Successive mutations in a nanobody against a DUF2141 domain-containing protein

The target was a DUF2141 domain-containing protein from Aliiroseovarius.

Target sequence: MKSIVFSTLLASSLATPAVAETLICTFDVTERHRDWVPAQITLIRDRDYGRDKVSAEIFRKSGKPFIPAKLMLSTDERIRFGFQNIDPSVTNAGGYARRDVGSARYSLTIYSDERPALLKATTKPETLGWSNLKVRFKGECKKK

Starting nanobody, numbered sequentially: EVQLVESGGGLVQAGGSLRLSCVASGITVRTNFLAWYRQPPGNERDWVATIAYDVILYADSVKGRFTVSRDNAKNTLYLQMNSLEPEDTATYYCWDNDNNIWGQGTLVTVSS

Backbone model:
Amino acid sequence: MKSIVFSTLLASSLATPAVAETLICTFDVTERHRDWVPAQITLIRDRDYGRDKVSAEIFRKSGKPFIPAKLMLSTDERIRFGFQNIDPSVTNAGGYARRDVGSARYSLTIYSDERPALLKATTKPETLGWSNLKVRFKGECKKK
Amino acid sequence: EVQLVESGGGLVQAGGSLRLSCVASGITVRTNFLAWYRQPPGNERDWVATIAYDVILYADSVKGRFTVSRDNAKNTLYLQMNSLEPEDTATYYCWDNDNNIWGQGTLVTVSS
């Protein structure tokens, strides 16, 4: 991919206003983190309606098949989305002791050059006395 | 007003098939972020399948047996359920993420 503009130049050339662009991103998430860091993310860019979203199996299983993705940065070098798996008012599927009880924040960065995509994740176990876990994983994103 | 109405549930023998329908109004099934869920008796609501534009994703437990589709002209979302097992017994719901609206549900009972 030669340009940071994953969808805009192609979308401008081929765009239908109601068509979302989908990226499938896969990351080298180690087994110890697979219960809270998604190894595969489907990024759905619905920019015409302002509804960029991510979906991942671990979120779908916890009752969140779509999580809002916020565009945090867009430059000619990279594009970054932020999303989070928090909402203690939604379904209480697990209870306090699981990692998903607290908040987890994610940052997905996709580069315009050959650098791997980067997934950063931070959890904040609210009551366990643990330090925030901060991890990062490399991957790649492919247009669907 | 946004409304989702499920239908097509019933009693079926193991190995059988059913097709559920979710008729939508106030939204369009073409562009809204939609999902099927199910709630087994006495259990929590489980995710079954997701559809958004050309993205269709399935829970592992139903992959290969269930198929989501839609008819944009009828504004209807479908769940084709094949090779049904007793563990598939549940009330099935469609859900619209954009408005956080649930249908009333349709009961599927799979007998052995």

All structures and effects described here were computed, and none was measured experimentally.

The first trial changed the nanobody's leucine 57 to tyrosine and aspartate 98 to glutamate. Leu57, in CDR2, had rested against target Arg60, while Asp98, in CDR3, had formed a salt bridge with target Arg51. The pair was predicted to diminish binding, so the starting design remained the baseline. The variant could not be placed reliably on the target, and the two mutations' effects could not be separated.

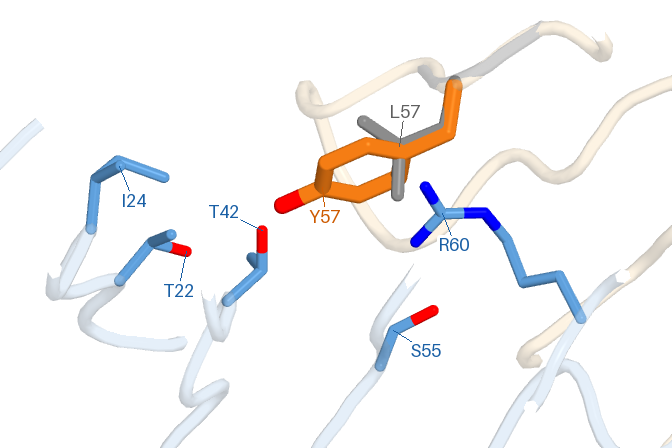
Leucine 57 to tyrosine, overlaid on the earlier pose near target Thr42, Ser55 and Arg60, with the old side chain gray, the new one orange and target residues blue. These views use one predicted model apiece and draw its polar contacts as dashes; a bond that most other predictions lack is treated as absent in the text.

The second trial took phenylalanine 33 to glycine, removing a CDR1 ring that lay against target Ile44, Arg51, Lys53 and Phe66. The modelled interaction got weaker, and the mutation was dropped. No dependable pose emerged, plausibly because glycine left this broad patch uncovered.

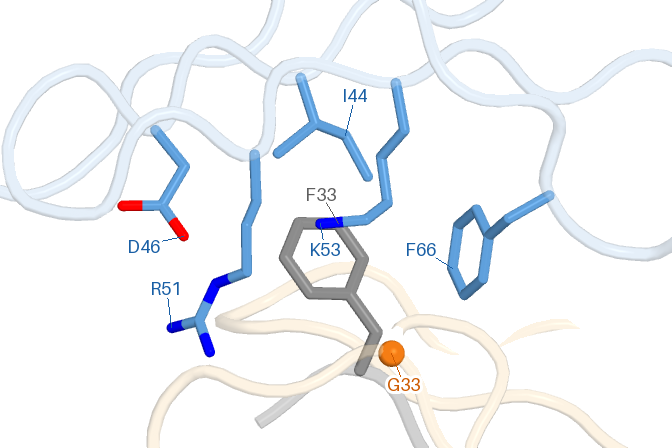
Phenylalanine 33 to glycine, with target Ile44, Arg51, Lys53 and Phe66.

The third trial combined threonine 31 to aspartate with tyrosine 53 to serine. Thr31, in CDR1, had made a backbone hydrogen bond to target Arg51. Tyr53, in CDR2, had touched target Ala18, Ala20 and Asp46 and hydrogen-bonded to Asp46 and Arg51. This variant was expected to be a weaker binder and was discarded. Its position was uncertain. Serine may have been too short to replace tyrosine, although Asp31 could also have been responsible.

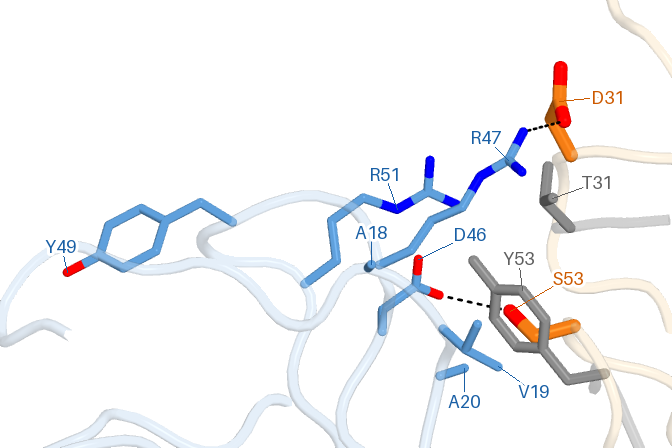
Threonine 31 to aspartate and tyrosine 53 to serine, with target Ala20, Asp46 and Arg51.

In the fourth trial, CDR2 received alanine 52 to glycine and aspartate 54 to serine. Ala52 had packed against target Phe66, whereas Asp54 had only grazed target Thr22 and Lys144. Together they were predicted to diminish binding, and neither was kept. Without a reliable pose, a lost methyl contact, a looser loop and a missing charge all remained possible causes.

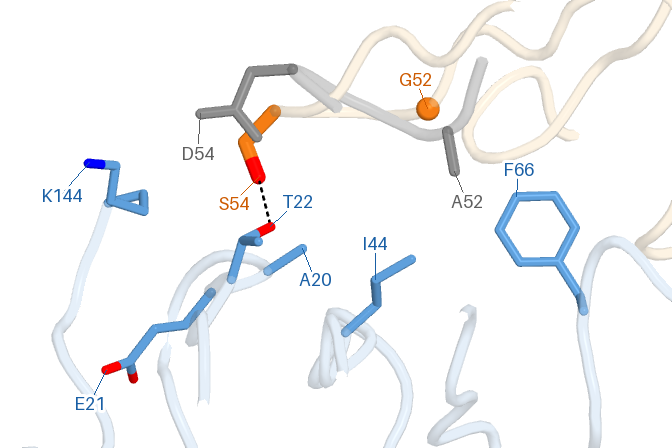
Alanine 52 to glycine and aspartate 54 to serine, with target Thr22, Phe66 and Lys144.

The fifth trial changed alanine 35 to leucine at the end of CDR1, where alanine had scarcely reached target Pro65. Predicted binding was essentially unchanged, and the baseline stood. Leu35 packed against Pro65, but the nanobody's Tyr37 and Trp95 ceased to, suggesting that the larger residue merely took over its neighbours' role.

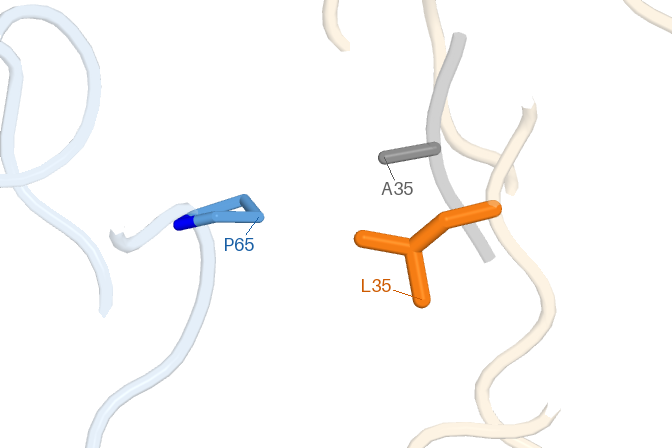
Alanine 35 to leucine, with target Pro65.

The sixth trial converted asparagine 97 to aspartate, at a CDR3 position lying against target Phe66. The mutation was predicted to boost binding and entered the baseline. Asp97 preserved that contact and added a salt bridge to target Lys53. Because the two side chains are almost the same shape, the new charge was the likely source of the gain.

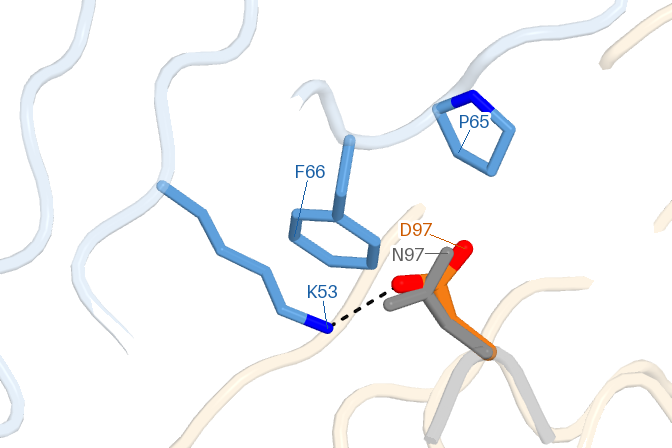
Asparagine 97 to aspartate, with target Lys53 and Phe66.

The seventh trial changed aspartate 54 to asparagine, where the acid had brushed target Thr22 and Lys144. The modelled interaction stayed about the same, and Asp54 was retained. Asn54 only skimmed Thr22, so the charge appeared to matter little in this design.

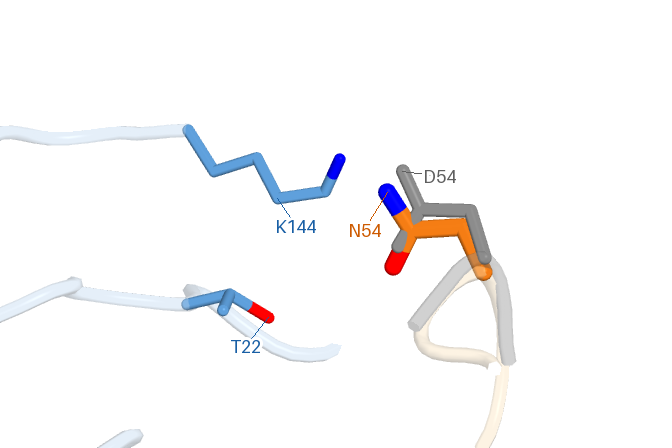
Aspartate 54 to asparagine, with target Thr22 and Lys144.

The eighth trial took aspartate 97 to methionine, replacing the residue that paired with target Lys53 and touched Phe66. The variant was expected to be a much weaker binder and was set aside. It had no trustworthy pose. Since neutral asparagine had been tolerated, the missing charge was probably only part of the cause, and the site seemed to prefer a short polar residue.

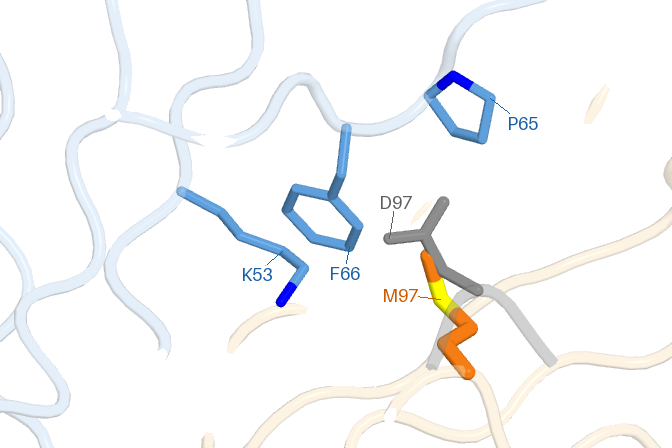
Aspartate 97 to methionine, with target Lys53 and Phe66.

The ninth trial changed valine 55 to proline in CDR2, where valine had contacted target Thr22 and Ile44. The modelled interaction got stronger, making this the baseline. Pro55 lay against target Lys144 instead, and the framework residue Tyr37 gained a hydrogen bond to the backbone of target Arg60. Proline may have stiffened the loop, but the contacts offered no clear explanation.

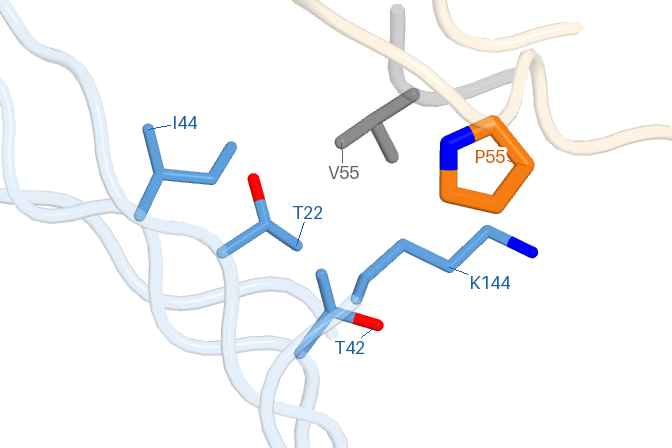
Valine 55 to proline, with target Thr22, Ile44 and Lys144.

The tenth trial introduced leucine 57 to phenylalanine. In this baseline, leucine made only glancing contact with target Thr42, Ser55 and Arg60. The mutation was predicted to diminish binding sharply and was not adopted. Phe57 did pack against those residues, but the nanobody's Ala35 left target Pro65, and Tyr37 moved its hydrogen bond from the backbone of target Arg60 to that of Gly63. The ring may have fitted only at a cost to its surroundings.

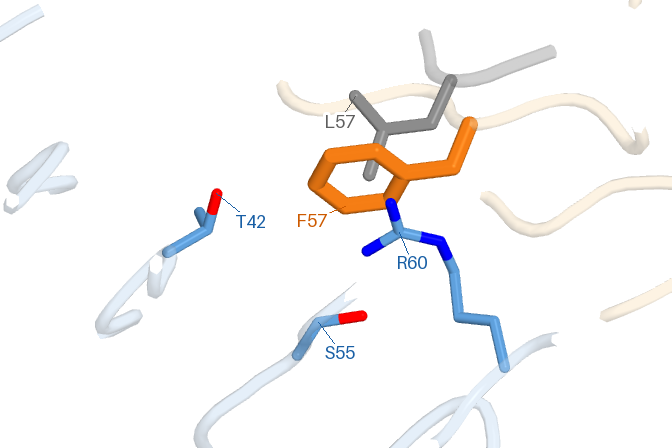
Leucine 57 to phenylalanine, with target Thr42, Ser55 and Arg60.

The eleventh trial paired phenylalanine 33 to leucine with alanine 35 to leucine. Phe33 had covered target Ile44, Arg51, Lys53 and Phe66, and Ala35 by then rested on target Pro65. The modelled interaction got far weaker, and both were dropped. No convincing pose was found. Leu35 had been neutral in an earlier design, which cast suspicion on Leu33 without isolating it.

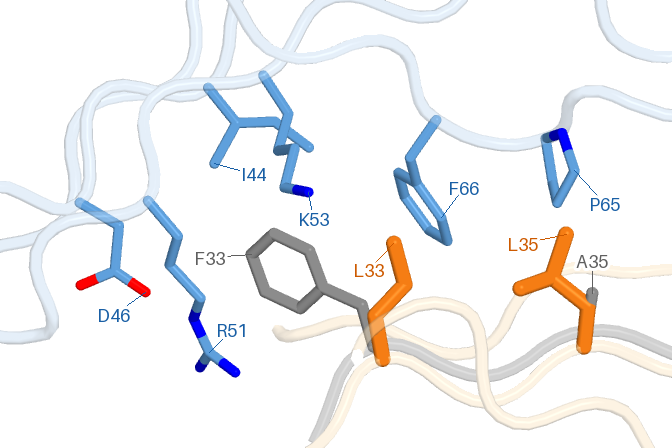
Phenylalanine 33 to leucine and alanine 35 to leucine, overlaid on the earlier pose near target Ile44, Arg51, Pro65 and Phe66.

The twelfth trial changed threonine 50 to serine, removing a methyl group from a CDR2 residue that touched target Phe66. A much weaker binder was expected, so the baseline was left alone. The variant could not be positioned with confidence, perhaps because the smaller residue left a gap.

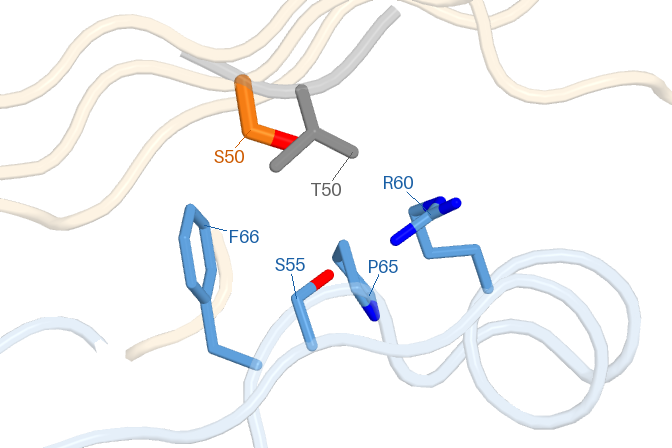
Threonine 50 to serine, with target Pro65 and Phe66.

The thirteenth trial applied threonine 50 to serine and leucine 57 to phenylalanine together. Thr50 had lain against target Phe66, and Leu57 had just reached target Thr42, Ser55 and Arg60. The combination was predicted to boost binding and became the baseline, although each mutation alone had been strongly unfavorable in the same design. Ser50 contacted target Pro65 and Phe66, while Phe57 packed on Thr42, Ser55 and Arg60. A reasonable inference was that serine made room for the ring, which in turn compensated for the lost bulk.

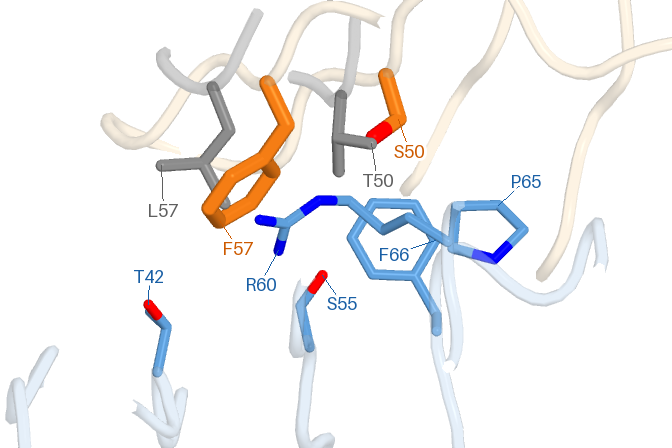
Threonine 50 to serine and leucine 57 to phenylalanine, with target Thr42, Ser55, Arg60, Pro65 and Phe66.

The fourteenth trial made two CDR2 mutations, tyrosine 53 to histidine and phenylalanine 57 to tyrosine. Tyr53 had touched target Ala20 and hydrogen-bonded to Asp46, and Phe57 had covered target Thr42, Ser55 and Arg60. The modelled interaction became much weaker, and neither was carried forward. The pose was unresolved. Histidine may have fallen short of Asp46, or the added hydroxyl at position 57 may have been hard to accommodate.

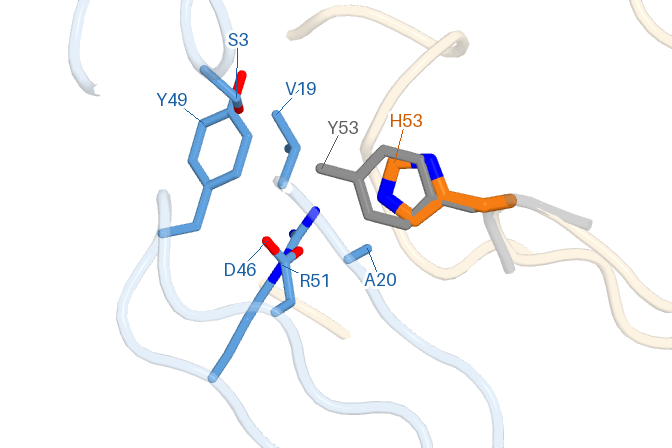
Tyrosine 53 to histidine, overlaid on the earlier pose near target Ala20, Asp46 and Arg51.

The fifteenth trial combined phenylalanine 33 to asparagine with aspartate 98 to glutamate. Phe33 had spanned target Ile44, Arg51, Lys53 and Phe66, and Asp98 had paired with Arg51. This variant was expected to be a stronger binder and replaced the baseline. Asn33 touched only Phe66, Glu98 had no persistent partner, and the nanobody's Thr31 and Tyr53 lost hydrogen bonds. Its Pro55 gained target Thr22 and Thr42, and its Trp95 reached Phe66, but these shifts did not readily explain the improvement.

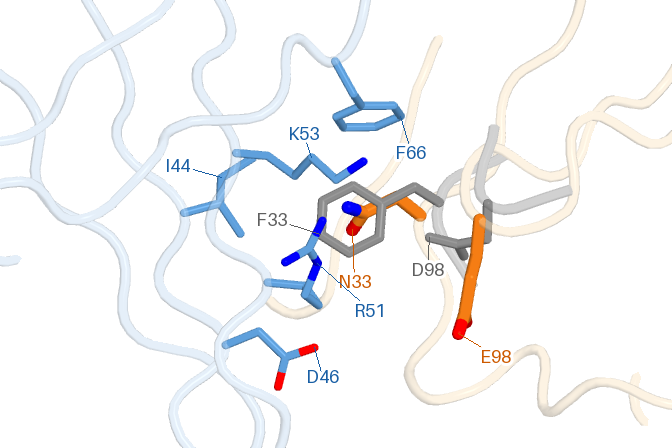
Phenylalanine 33 to asparagine and aspartate 98 to glutamate, with target Ile44, Arg51, Lys53 and Phe66.

The sixteenth trial changed asparagine 33 to phenylalanine and proline 55 to valine, both the starting residues. Asn33 had touched target Phe66, and Pro55 had contacted target Thr22, Thr42 and Ile44. The modelled interaction got stronger, and both joined the baseline. Phe33 covered target Ile44, Asp46, Arg51, Lys53 and Phe66, while Val55 met Thr22, Ile44 and Lys144. The hydrogen bonds of the nanobody's Thr31 and Tyr53 returned. The ring may have helped organize this region, although neither mutation could be credited alone.

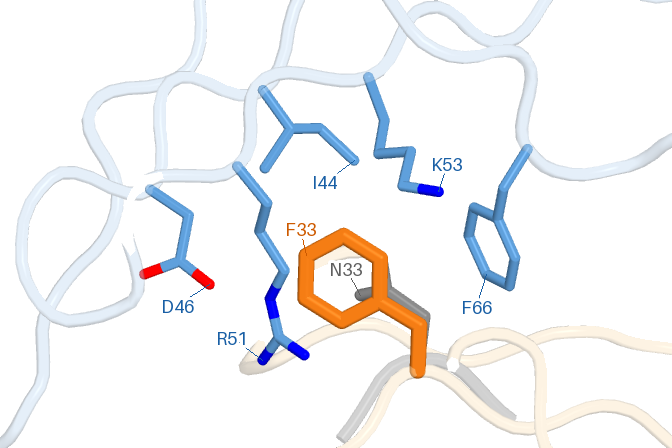
Asparagine 33 to phenylalanine, with target Ile44, Asp46, Arg51, Lys53 and Phe66.

The seventeenth trial took valine 55 to histidine, where valine lay against target Thr22, Ile44 and Lys144. It was predicted to diminish binding and was not kept. His55 hydrogen-bonded to Thr22 and Lys144 but did not pack on Ile44, and the nanobody's Asp54 lost a salt bridge to Lys144. The larger polar ring apparently disturbed more than it contributed.

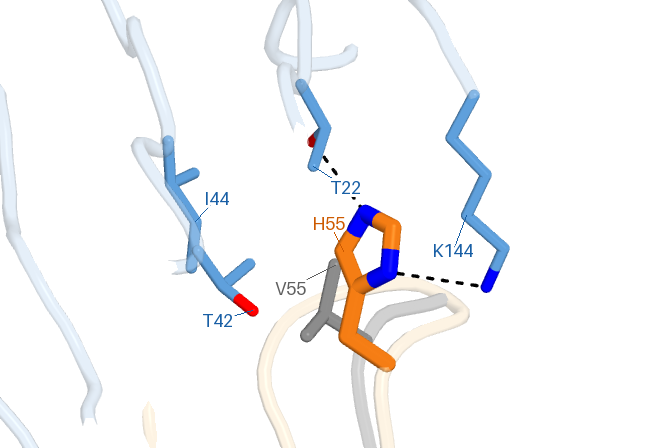
Valine 55 to histidine, with target Thr22, Ile44 and Lys144.

The best design was that of the sixteenth trial, expected to be a far stronger binder than the start and modelled with a confident interface. It carried threonine 50 to serine, leucine 57 to phenylalanine, asparagine 97 to aspartate and aspartate 98 to glutamate.

Final sequence: EVQLVESGGGLVQAGGSLRLSCVASGITVRTNFLAWYRQPPGNERDWVASIAYDVIFYADSVKGRFTVSRDNAKNTLYLQMNSLEPEDTATYYCWDDENNIWGQGTLVTVSS

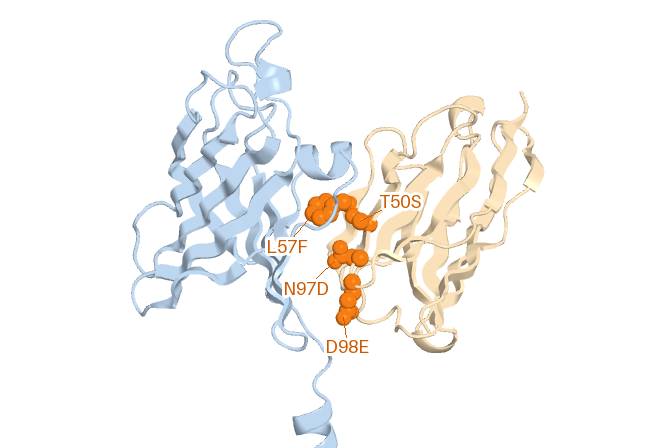
The final complex, with the target pale blue, the nanobody pale orange and side chains differing from the start as orange spheres.

Overall, the predictions favored a binder that enclosed the target's Pro65 and Phe66 loop with aromatic and small residues: Phe33, Trp47, Ser50, Ala52 and Trp95. Phe33 also reached across the neighbouring strands, although asparagine was tolerated there in one combination. Phe57 suited target Thr42, Ser55 and Arg60, but was favored only alongside Ser50. Position 55 suited a compact nonpolar residue, valine or proline depending on context.

Around this core, the preferred design placed acids opposite the target's basic residues, with Asp97 facing Lys53, Glu98 facing Arg51 and Asp54 facing Lys144. Only Asp97 was shown on its own to improve predicted binding. Tyr53 hydrogen-bonded to target Asp46, and both variants that replaced it fared worse, though each had a second mutation. The predictions argued against glycine at 33, methionine at 97, histidine at 55, and making either mutation at 50 or 57 without the other.